The target was a GlcG/HbpS family heme-binding protein from Pseudomonas aeruginosa.

Target sequence: MKSTFARQLNSRRAQAFTLALALSTGASAANDRQPGITSVPRLSAEMAQQAVTAAVLACRKEGWKVTASVVNPDGVLQAALRDDGAGPHTVSFSYRKAYSAASYMVDTLKLDQEVQRTPDIQSLRGADETLILGGGIPIRNGAQLIAAIGVSGTPSATIDDRCAQAGIAAIDSALR

Starting minibinder sequence: MFFEVDEEELKEILKAIKEGDPKFTILYLLKEGKDRVEVYFKDKDGLQFVLIRENGKYQIYPV

Predicted complex (target, then binder):
């Protein structure tokens, strides 16, 4: 009889404690939702640096000297690496490709193909900060945009795109 | 630089662009500003470049 009664009392005290925690947690969760404030997940600076390094090295393995840039979801530069002897224009071009990928949330190689097919959107090519040529790729965690990478310096937008993919692949394990 | 061109090559490319030479597969304006113009083109082999005019100078770069 004593052990059964003690078990029931402990269960009621445990339920009361759990209910108090749930009410406290519920109130905190309601207060954490501030309609005037948003949060945007972002790639860390360390991973941005690793991504640009891997992209540059991947292109170097194929015999190309490039610049790679990573921007945050707002298109602000986080990291860049210009390979020894990559053209000076590649700094701007890699950034603008990354910016375009972040802004449109699509690979710039695919966006370039879409713009070519669609006369009504040709003016997008002239927008400031953009460069709608292959080599720009969004970096995602699931469906969430967290950064974008851009690569410039080869005479092939497809090669630039492949180097950008290698940059993302190098940080993939950190995004799981 | 992989894609620096001499003045003769630049004049030939500019002339071809101006005349709409079919040797170039795709030609369109990327950026037009007061001091800078960027023109995308492909050569006959499908290699992709940008012609940049800036401060009176013309240079051709890979993408």
């Amino acid at each position: 009889m004593k052990s059964t009664f003690a078990r029931q009392l402990n269960s009621r005290r445990a339920q009361a404690f759990t209910l108090a925690l749930a009410l406290s947690t519920g109130a905190s969760a309601a207060n954490d939702r501030q309609p005037g404030i948003t949060s945007v997940p972002r790639l860390s600076a360390e991973m941005a640096q690793q991504a640009v390094t891997a992209a540059v090295l991947a292109c170097r393995k194929e015999g190309w000297k490039v610049t790679a840039s990573v921007v945050n979801p707002d298109g602000v530069l986080q990291a860049a690496l210009r390979d020894d002897g990559a053209g000076p224009h590649t700094v701007s071009f890699s950034y603008r490709k990354a910016y375009s990928a972040a802004s449109y949330m699509v690979d710039t190689l695919k966006l370039d193909q879409e713009v070519q097919r669609t006369p009504d959107i040709q003016s997008l090519r002239g927008a400031d900060e953009t460069l709608i040529l292959g080599g720009g790729i969004p970096i995602r965690n699931g469906a969430q945009l967290i950064a974008a990478i851009g690569v410039s310096g080869t005479p092939s937008a497809t090669i630039d795109d492949r180097c950008a993919q290698a940059g993302i692949a190098a940080i993939d394990s950190a995004l799981r | 630089m992989f894609f620096e061109v001499d003045e003769e090559e630049l004049k030939e490319i500019l002339k071809a662009i101006k005349e709409g030479d079919p040797k170039f597969t795709i030609l369109y304006l990327l950026k037009e500003g007061k001091d800078r113009v960027e023109v995308y083109f492909k050569d006959k082999d499908g290699l992709q470049f940008v012609l940049i005019r800036e401060n009176g100078k013309y240079q051709i770069y890979p993408v």

All structures and binding outcomes here were computed predictions, and none was checked by experiment.

The first round put Y28E/P62K into the starting design, our initial baseline, and the variant was predicted to bind worse. The binder's Tyr28 had hydrogen-bonded to and leaned against target Arg125, while its Pro62 had nestled among target His89, Gly153, Thr154 and Pro155. The variant could not be placed reliably. Trading either ring for a flexible, charged chain may have loosened the fit.

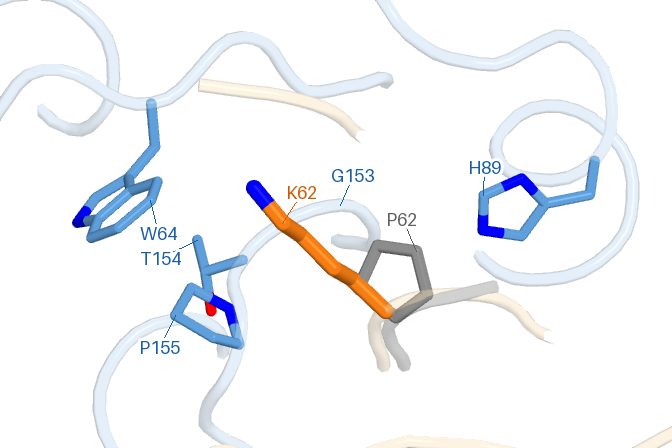
P62K is shown with target Trp64, His89, Gly153, Thr154 and Pro155, with the old side chain gray, the new one orange and the target's residues blue. Here and below, any dashes link polar atoms that lie close in one sampled model; some don't hold up in repeat predictions, and the text doesn't count them.

Once Y28R/Y61M was made in round two, the modelled interaction was undermined. On the binder's fourth strand, Tyr61 had rested against target His89, and no dependable pose showed what methionine did there. Arginine at binder position 28 could have been repelled by target Arg125, but the two mutations were not separated.

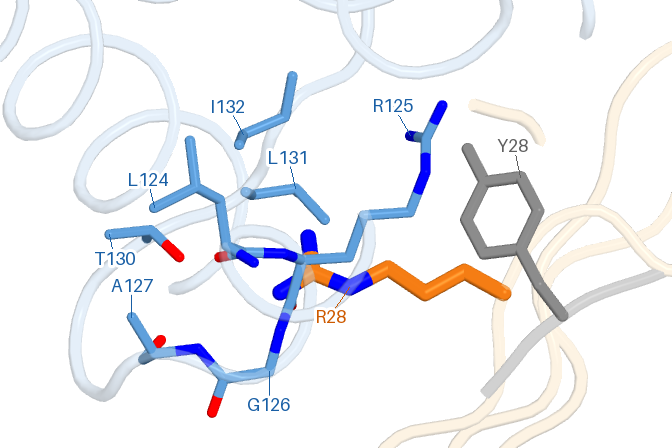
Y28R is laid onto the earlier design's pose, near target residues including Arg125 and Leu131.

Predicted affinity after Y28Q/V63Q, in round three, was reduced. Val63, the binder's C-terminal residue, had touched target Leu133 and Ala157 while its backbone hydrogen-bonded to Lys97, Ser152 and Thr154. The new arrangement was uncertain. A longer, polar glutamine may have suited that close setting poorly, although the loss of Tyr28 could also have been responsible.

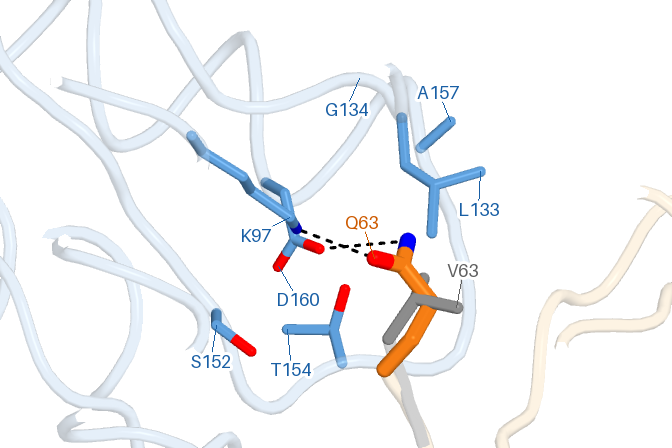
V63Q is shown among target residues including Lys97, Leu133, Ser152, Thr154 and Ala157.

In round four, the computed affinity of F49R/V50A declined relative to the baseline. On the binder's third strand, Phe49 had lain against target Pro155, and Val50 against target Phe93. No convincing complex emerged for the variant. Adding a charge at one nonpolar contact and trimming the side chain at the other plausibly buried less hydrophobic surface.

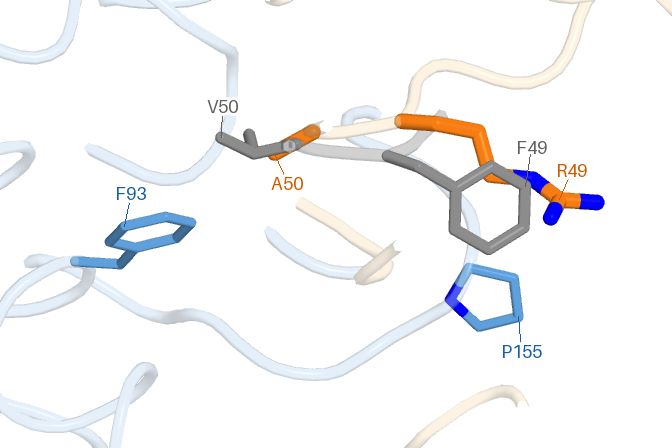
F49R and V50A are shown with target Phe93 and Pro155.

Round five tried Y40F, which was predicted to make the binder superior to the baseline. This second-strand ring met target Leu133 both before and after, so shedding the hydroxyl may simply have suited a nonpolar neighbor. Elsewhere, binder Ile52 reached target His89, and binder Val63 gained a backbone hydrogen bond with target Gly153, while hydrogen bonds to target Ala157 and Lys97 were lost. Y40F was carried forward.

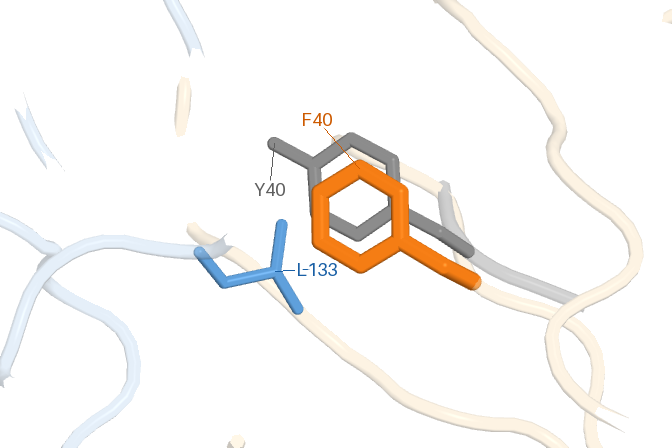
Y40F is shown beside target Leu133.

Relative to that new baseline, F40L/Q48W in round six was expected to bind far worse. The binder's Phe40 had covered target Leu133, and its Gln48 had touched target Ala157 while pairing backbone to backbone with Pro155. Neither replacement could be positioned with confidence. Leucine may have lacked the ring's reach, or tryptophan may have crowded the backbone pairing.

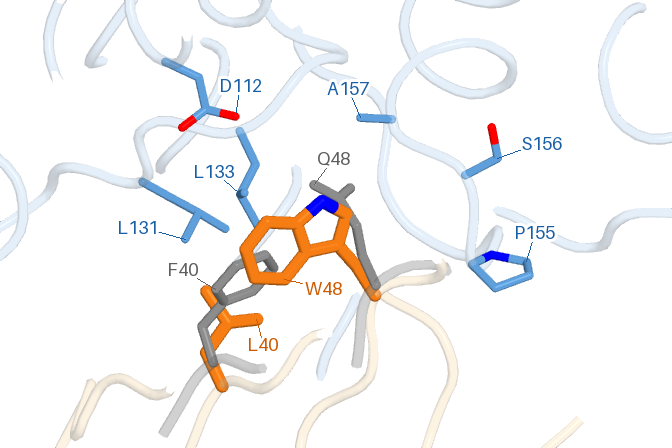
F40L and Q48W are shown with target Asp112, Leu131, Leu133, Pro155, Ser156 and Ala157.

With Y28W/Q48N in round seven, the predicted interaction was weakened. These mutations altered the binder's partners for target Arg125 and for the Pro155 to Ala157 stretch, and left no trustworthy pose. Both kept the general chemistry, aromatic for aromatic and amide for amide, which suggested that size or shape mattered at one site or both.

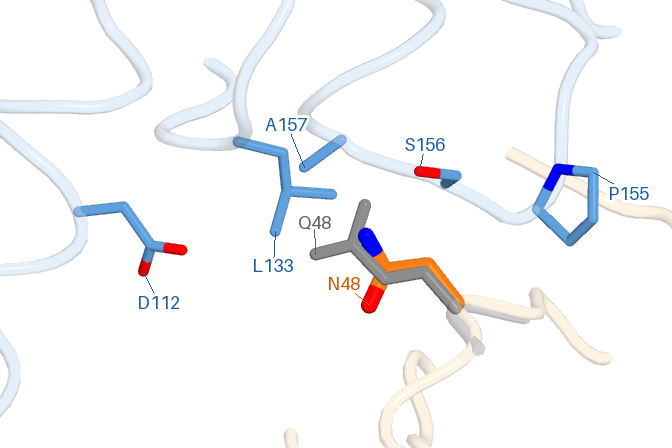
Q48N is shown with target Asp112, Leu133, Pro155, Ser156 and Ala157.

Round eight brought L30G/V50L, and modelled affinity fell sharply. The binder's Leu30 had contacted target Leu131, and its Val50 target Phe93, but the variant's placement was unresolved. Glycine removes a side chain altogether and tends to destabilize a strand, while leucine is bulkier than valine and lacks the beta branching that strands favor. Either could have caused the drop.

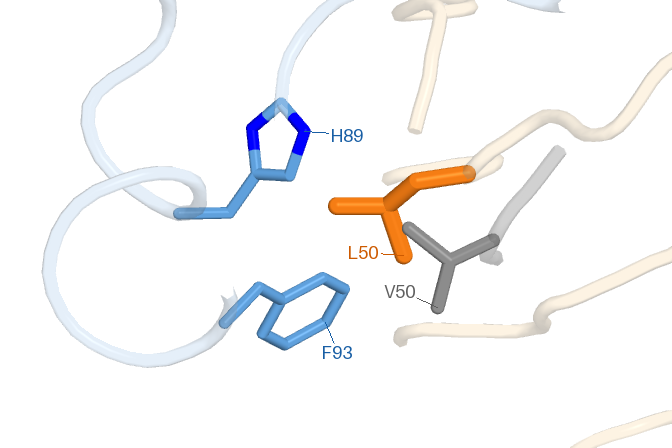
V50L is shown with target His89 and Phe93.

In silico, the affinity of round nine's G46Y variant fell below the baseline's. Tyrosine, like the glycine before it, only grazed target Pro155. Elsewhere the binder gained hydrogen bonds to target Asp112 and Ala157, while its Glu38, Ile52 and Tyr61 lost packing against target Phe93, His89 and Pro88, respectively. That mixed exchange did not clearly explain the decline.

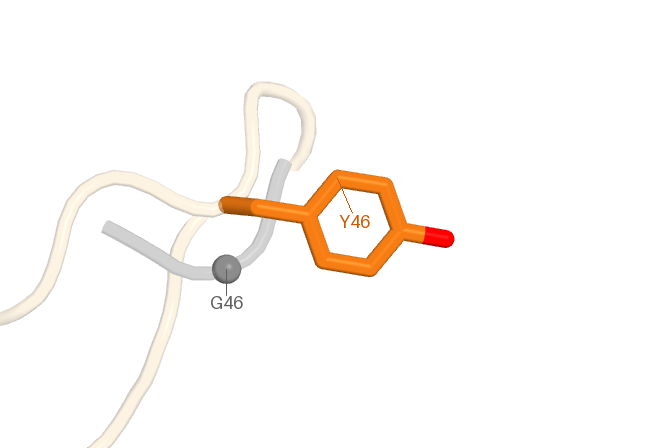
G46Y is shown with no target residue close enough to be drawn.

In round ten, I26L left the binder on par with the baseline in predicted binding. Isoleucine had just brushed target Gln116, and leucine made no lasting contact. The binder's Tyr28 and Phe40 gained nonpolar packing, perhaps offsetting losses that included Tyr28's hydrogen bond to target Arg125. The mutation was not kept.

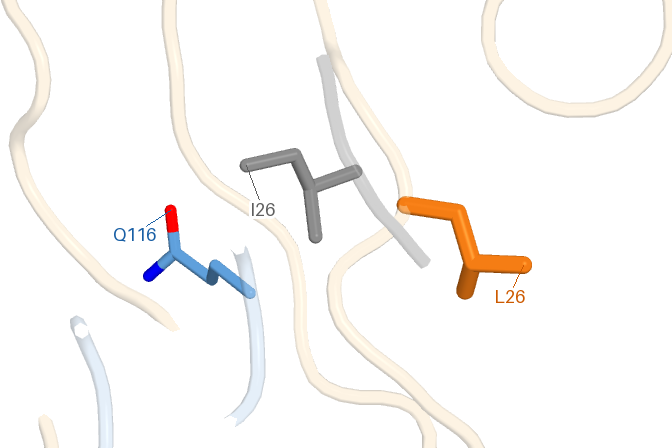
I26L is shown near target Gln116.

Compared with the baseline, V63Y in round eleven was predicted to bind worse. Valine had sat against target Leu133, its backbone hydrogen-bonded to Ser152, Gly153 and Thr154, whereas tyrosine gave no reliable binding geometry. Here position 63 had changed alone. Together with the earlier glutamine variant, this suggested little room for a larger side chain at the binder's terminus.

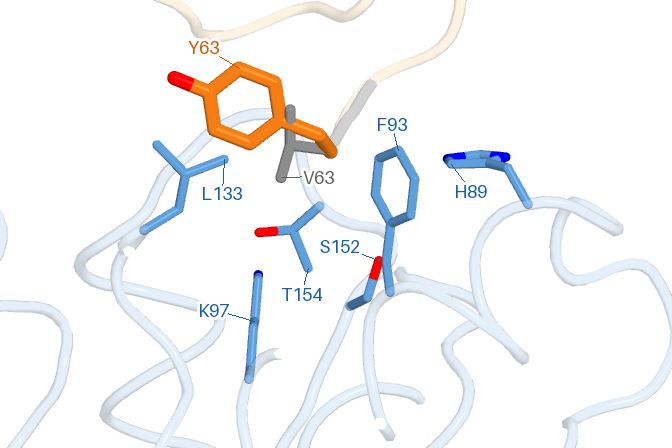
V63Y is shown with target His89, Phe93, Lys97, Leu133, Ser152 and Thr154.

Once L29Y/Q48E was made in round twelve, the computed interaction was strengthened. Binder position 29 stayed marginal, with tyrosine only skimming target Arg125. The binder's Glu48 kept the backbone pairing with target Pro155, pressed against Ser156 and hydrogen-bonded to the backbone of Ala157. A carboxylate is a good partner for exposed backbone amides at the start of a helix, where Ala157 lay.

That was a plausible reason, but neither mutation was tested alone, and the pose also shifted: binder Tyr28 traded its hydrogen bond with target Arg125 for one with Asp112. Both mutations joined Y40F in the baseline.

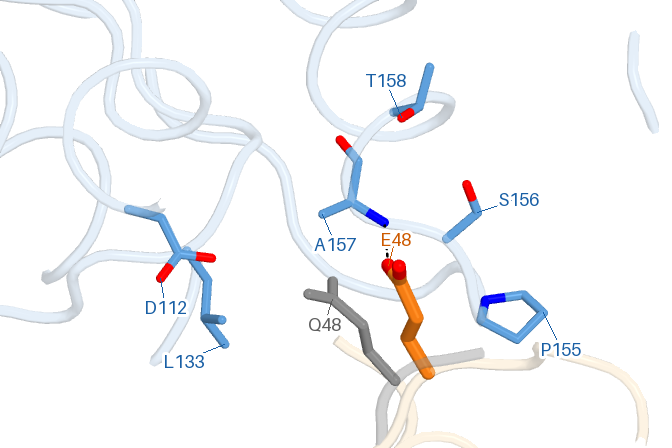
Q48E is shown with target residues including Pro155, Ser156, Ala157 and Thr158.

Expected affinity after K42Y, in round thirteen, was reduced. The binder's Lys42 had had no consistent partner on the target, and tyrosine scarcely reached target Gln116. The pose moved, bringing binder Phe40 onto target Phe93 and Leu131 but breaking binder Tyr28's hydrogen bonds to target Asp112 and Gln116. These contacts alone did not settle the cause.

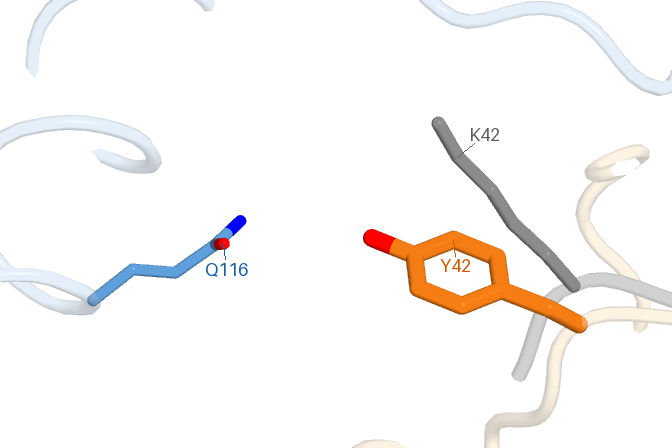
K42Y is shown near target Gln116.

In round fourteen, the modelled affinity of E32P improved over the baseline. Glu32, in a binder loop, had made no steady contact, and proline came only into glancing range of target Arg96. The pose shifted, so that binder Leu30 met target Arg125, and binder Glu38 and Phe40 met target Phe93. Proline may have acted indirectly by stiffening the loop. Tyr28's hydrogen bonds to target Asp112 and Gln116 vanished here too, so they seemed dispensable. E32P was kept.

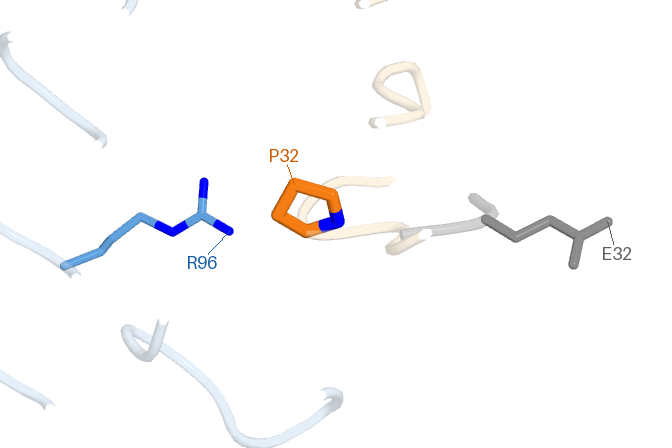
E32P is shown near target Arg96, with the old binder laid onto the new pose.

Round fifteen's E8K was predicted to leave the binder level with the baseline. This position on the binder's first helix had no stable contact with the target as either glutamate or lysine, which probably explained why even a charge reversal mattered so little. The baseline retained Glu8.

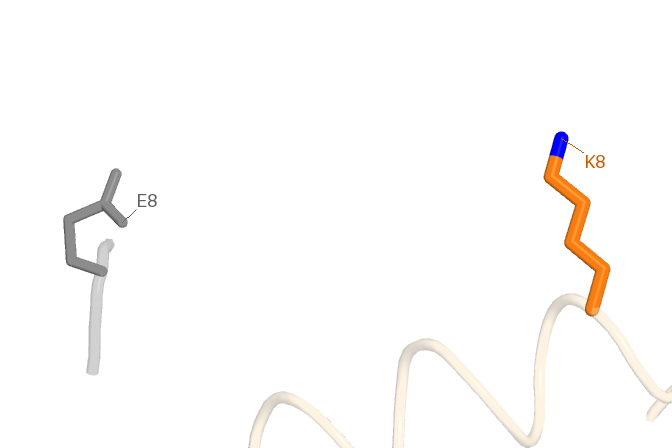
E8K is shown with the old binder laid onto the new pose and no target residue near enough to draw.

Relative to the baseline, Y61V in round sixteen was expected to bind about the same. Tyrosine had spanned target Pro88 and His89, and valine held only His89. The binder's Pro62 gained packing against that histidine, while its Val63 picked up target Ser156 and lost the hydrogen bond with Gly153. A large ring therefore seemed unnecessary here, although Tyr61 stayed in the baseline.

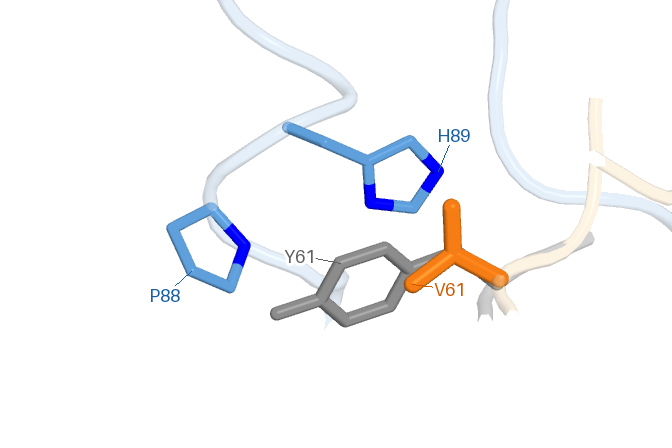
Y61V is shown with target Pro88 and His89.

With D21Y/Y28F in round seventeen, the predicted interaction was strengthened. Position 21, in a binder loop, had no steady target contact before or after. The binder's Phe28 lay against target Arg125, as tyrosine had, and also reached Leu131. A ring without a hydroxyl may have better suited the leucine and the arginine's hydrocarbon stem, though an indirect contribution from D21Y could not be excluded. Both mutations were kept.

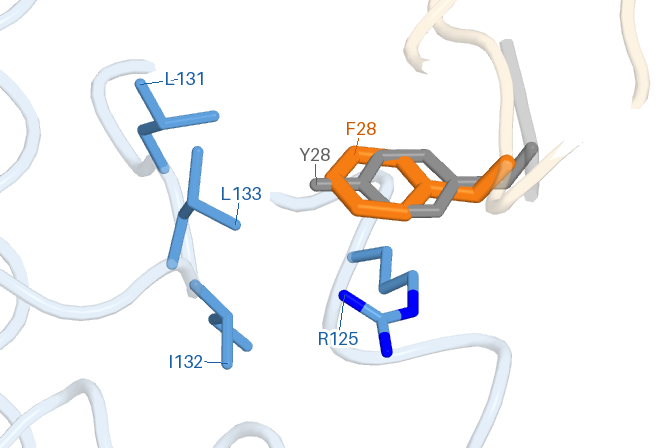
Y28F is shown with target Arg125, Leu131, Ile132 and Leu133.

That design, carrying D21Y/Y28F/L29Y/E32P/Y40F/Q48E, was the best overall. It was predicted to bind far better than the start, and its interface was modelled with confidence.

Final sequence: MFFEVDEEELKEILKAIKEGYPKFTILFYLKPGKDRVEVFFKDKDGLEFVLIRENGKYQIYPV

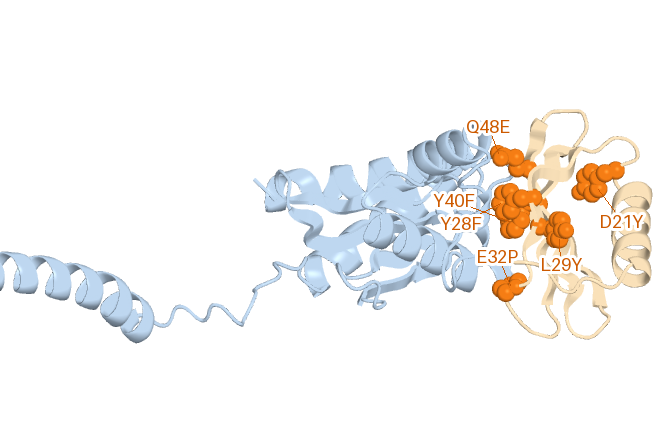
The whole final complex is shown with the target pale blue, the binder pale orange and the side chains that differ from the start as orange spheres.

So what did this target want from a binder? The predictions favored a largely nonpolar sheet face laid over target Phe93, Leu131 and Leu133. Phenylalanine at binder position 40 reached all of these, and phenylalanine at 28 bridged target Leu131 and Arg125. Aliphatic side chains completed the face, with binder Leu30 against target Arg125, and binder Val50 and Ile52 against target Phe93. Beside them, binder Glu38 formed a salt bridge with target Arg96, although its importance was never tested.

The predictions also favored a close backbone fit along the target's Ser152 to Ala157 stretch. The binder's Glu48 hydrogen-bonded there, flanked by its nonpolar Leu47 and Phe49 against target Pro155. At the binder's terminus, compact Pro62 and Val63 offered their backbones to that stretch and to target His89 and Lys97, while binder position 61 accepted either tyrosine or valine. Proline at binder position 32 helped from the margin.

What the predictions argued against was a larger side chain at binder position 63, and tyrosine at the peripheral positions 42 and 46. With less certainty, because the mutations came in pairs, they also disfavored charged residues, glutamine or tryptophan at 28, glycine at 30, leucine at 40, tryptophan or asparagine at 48, positive charges at 49 and 62, and either shrinking or enlarging Val50.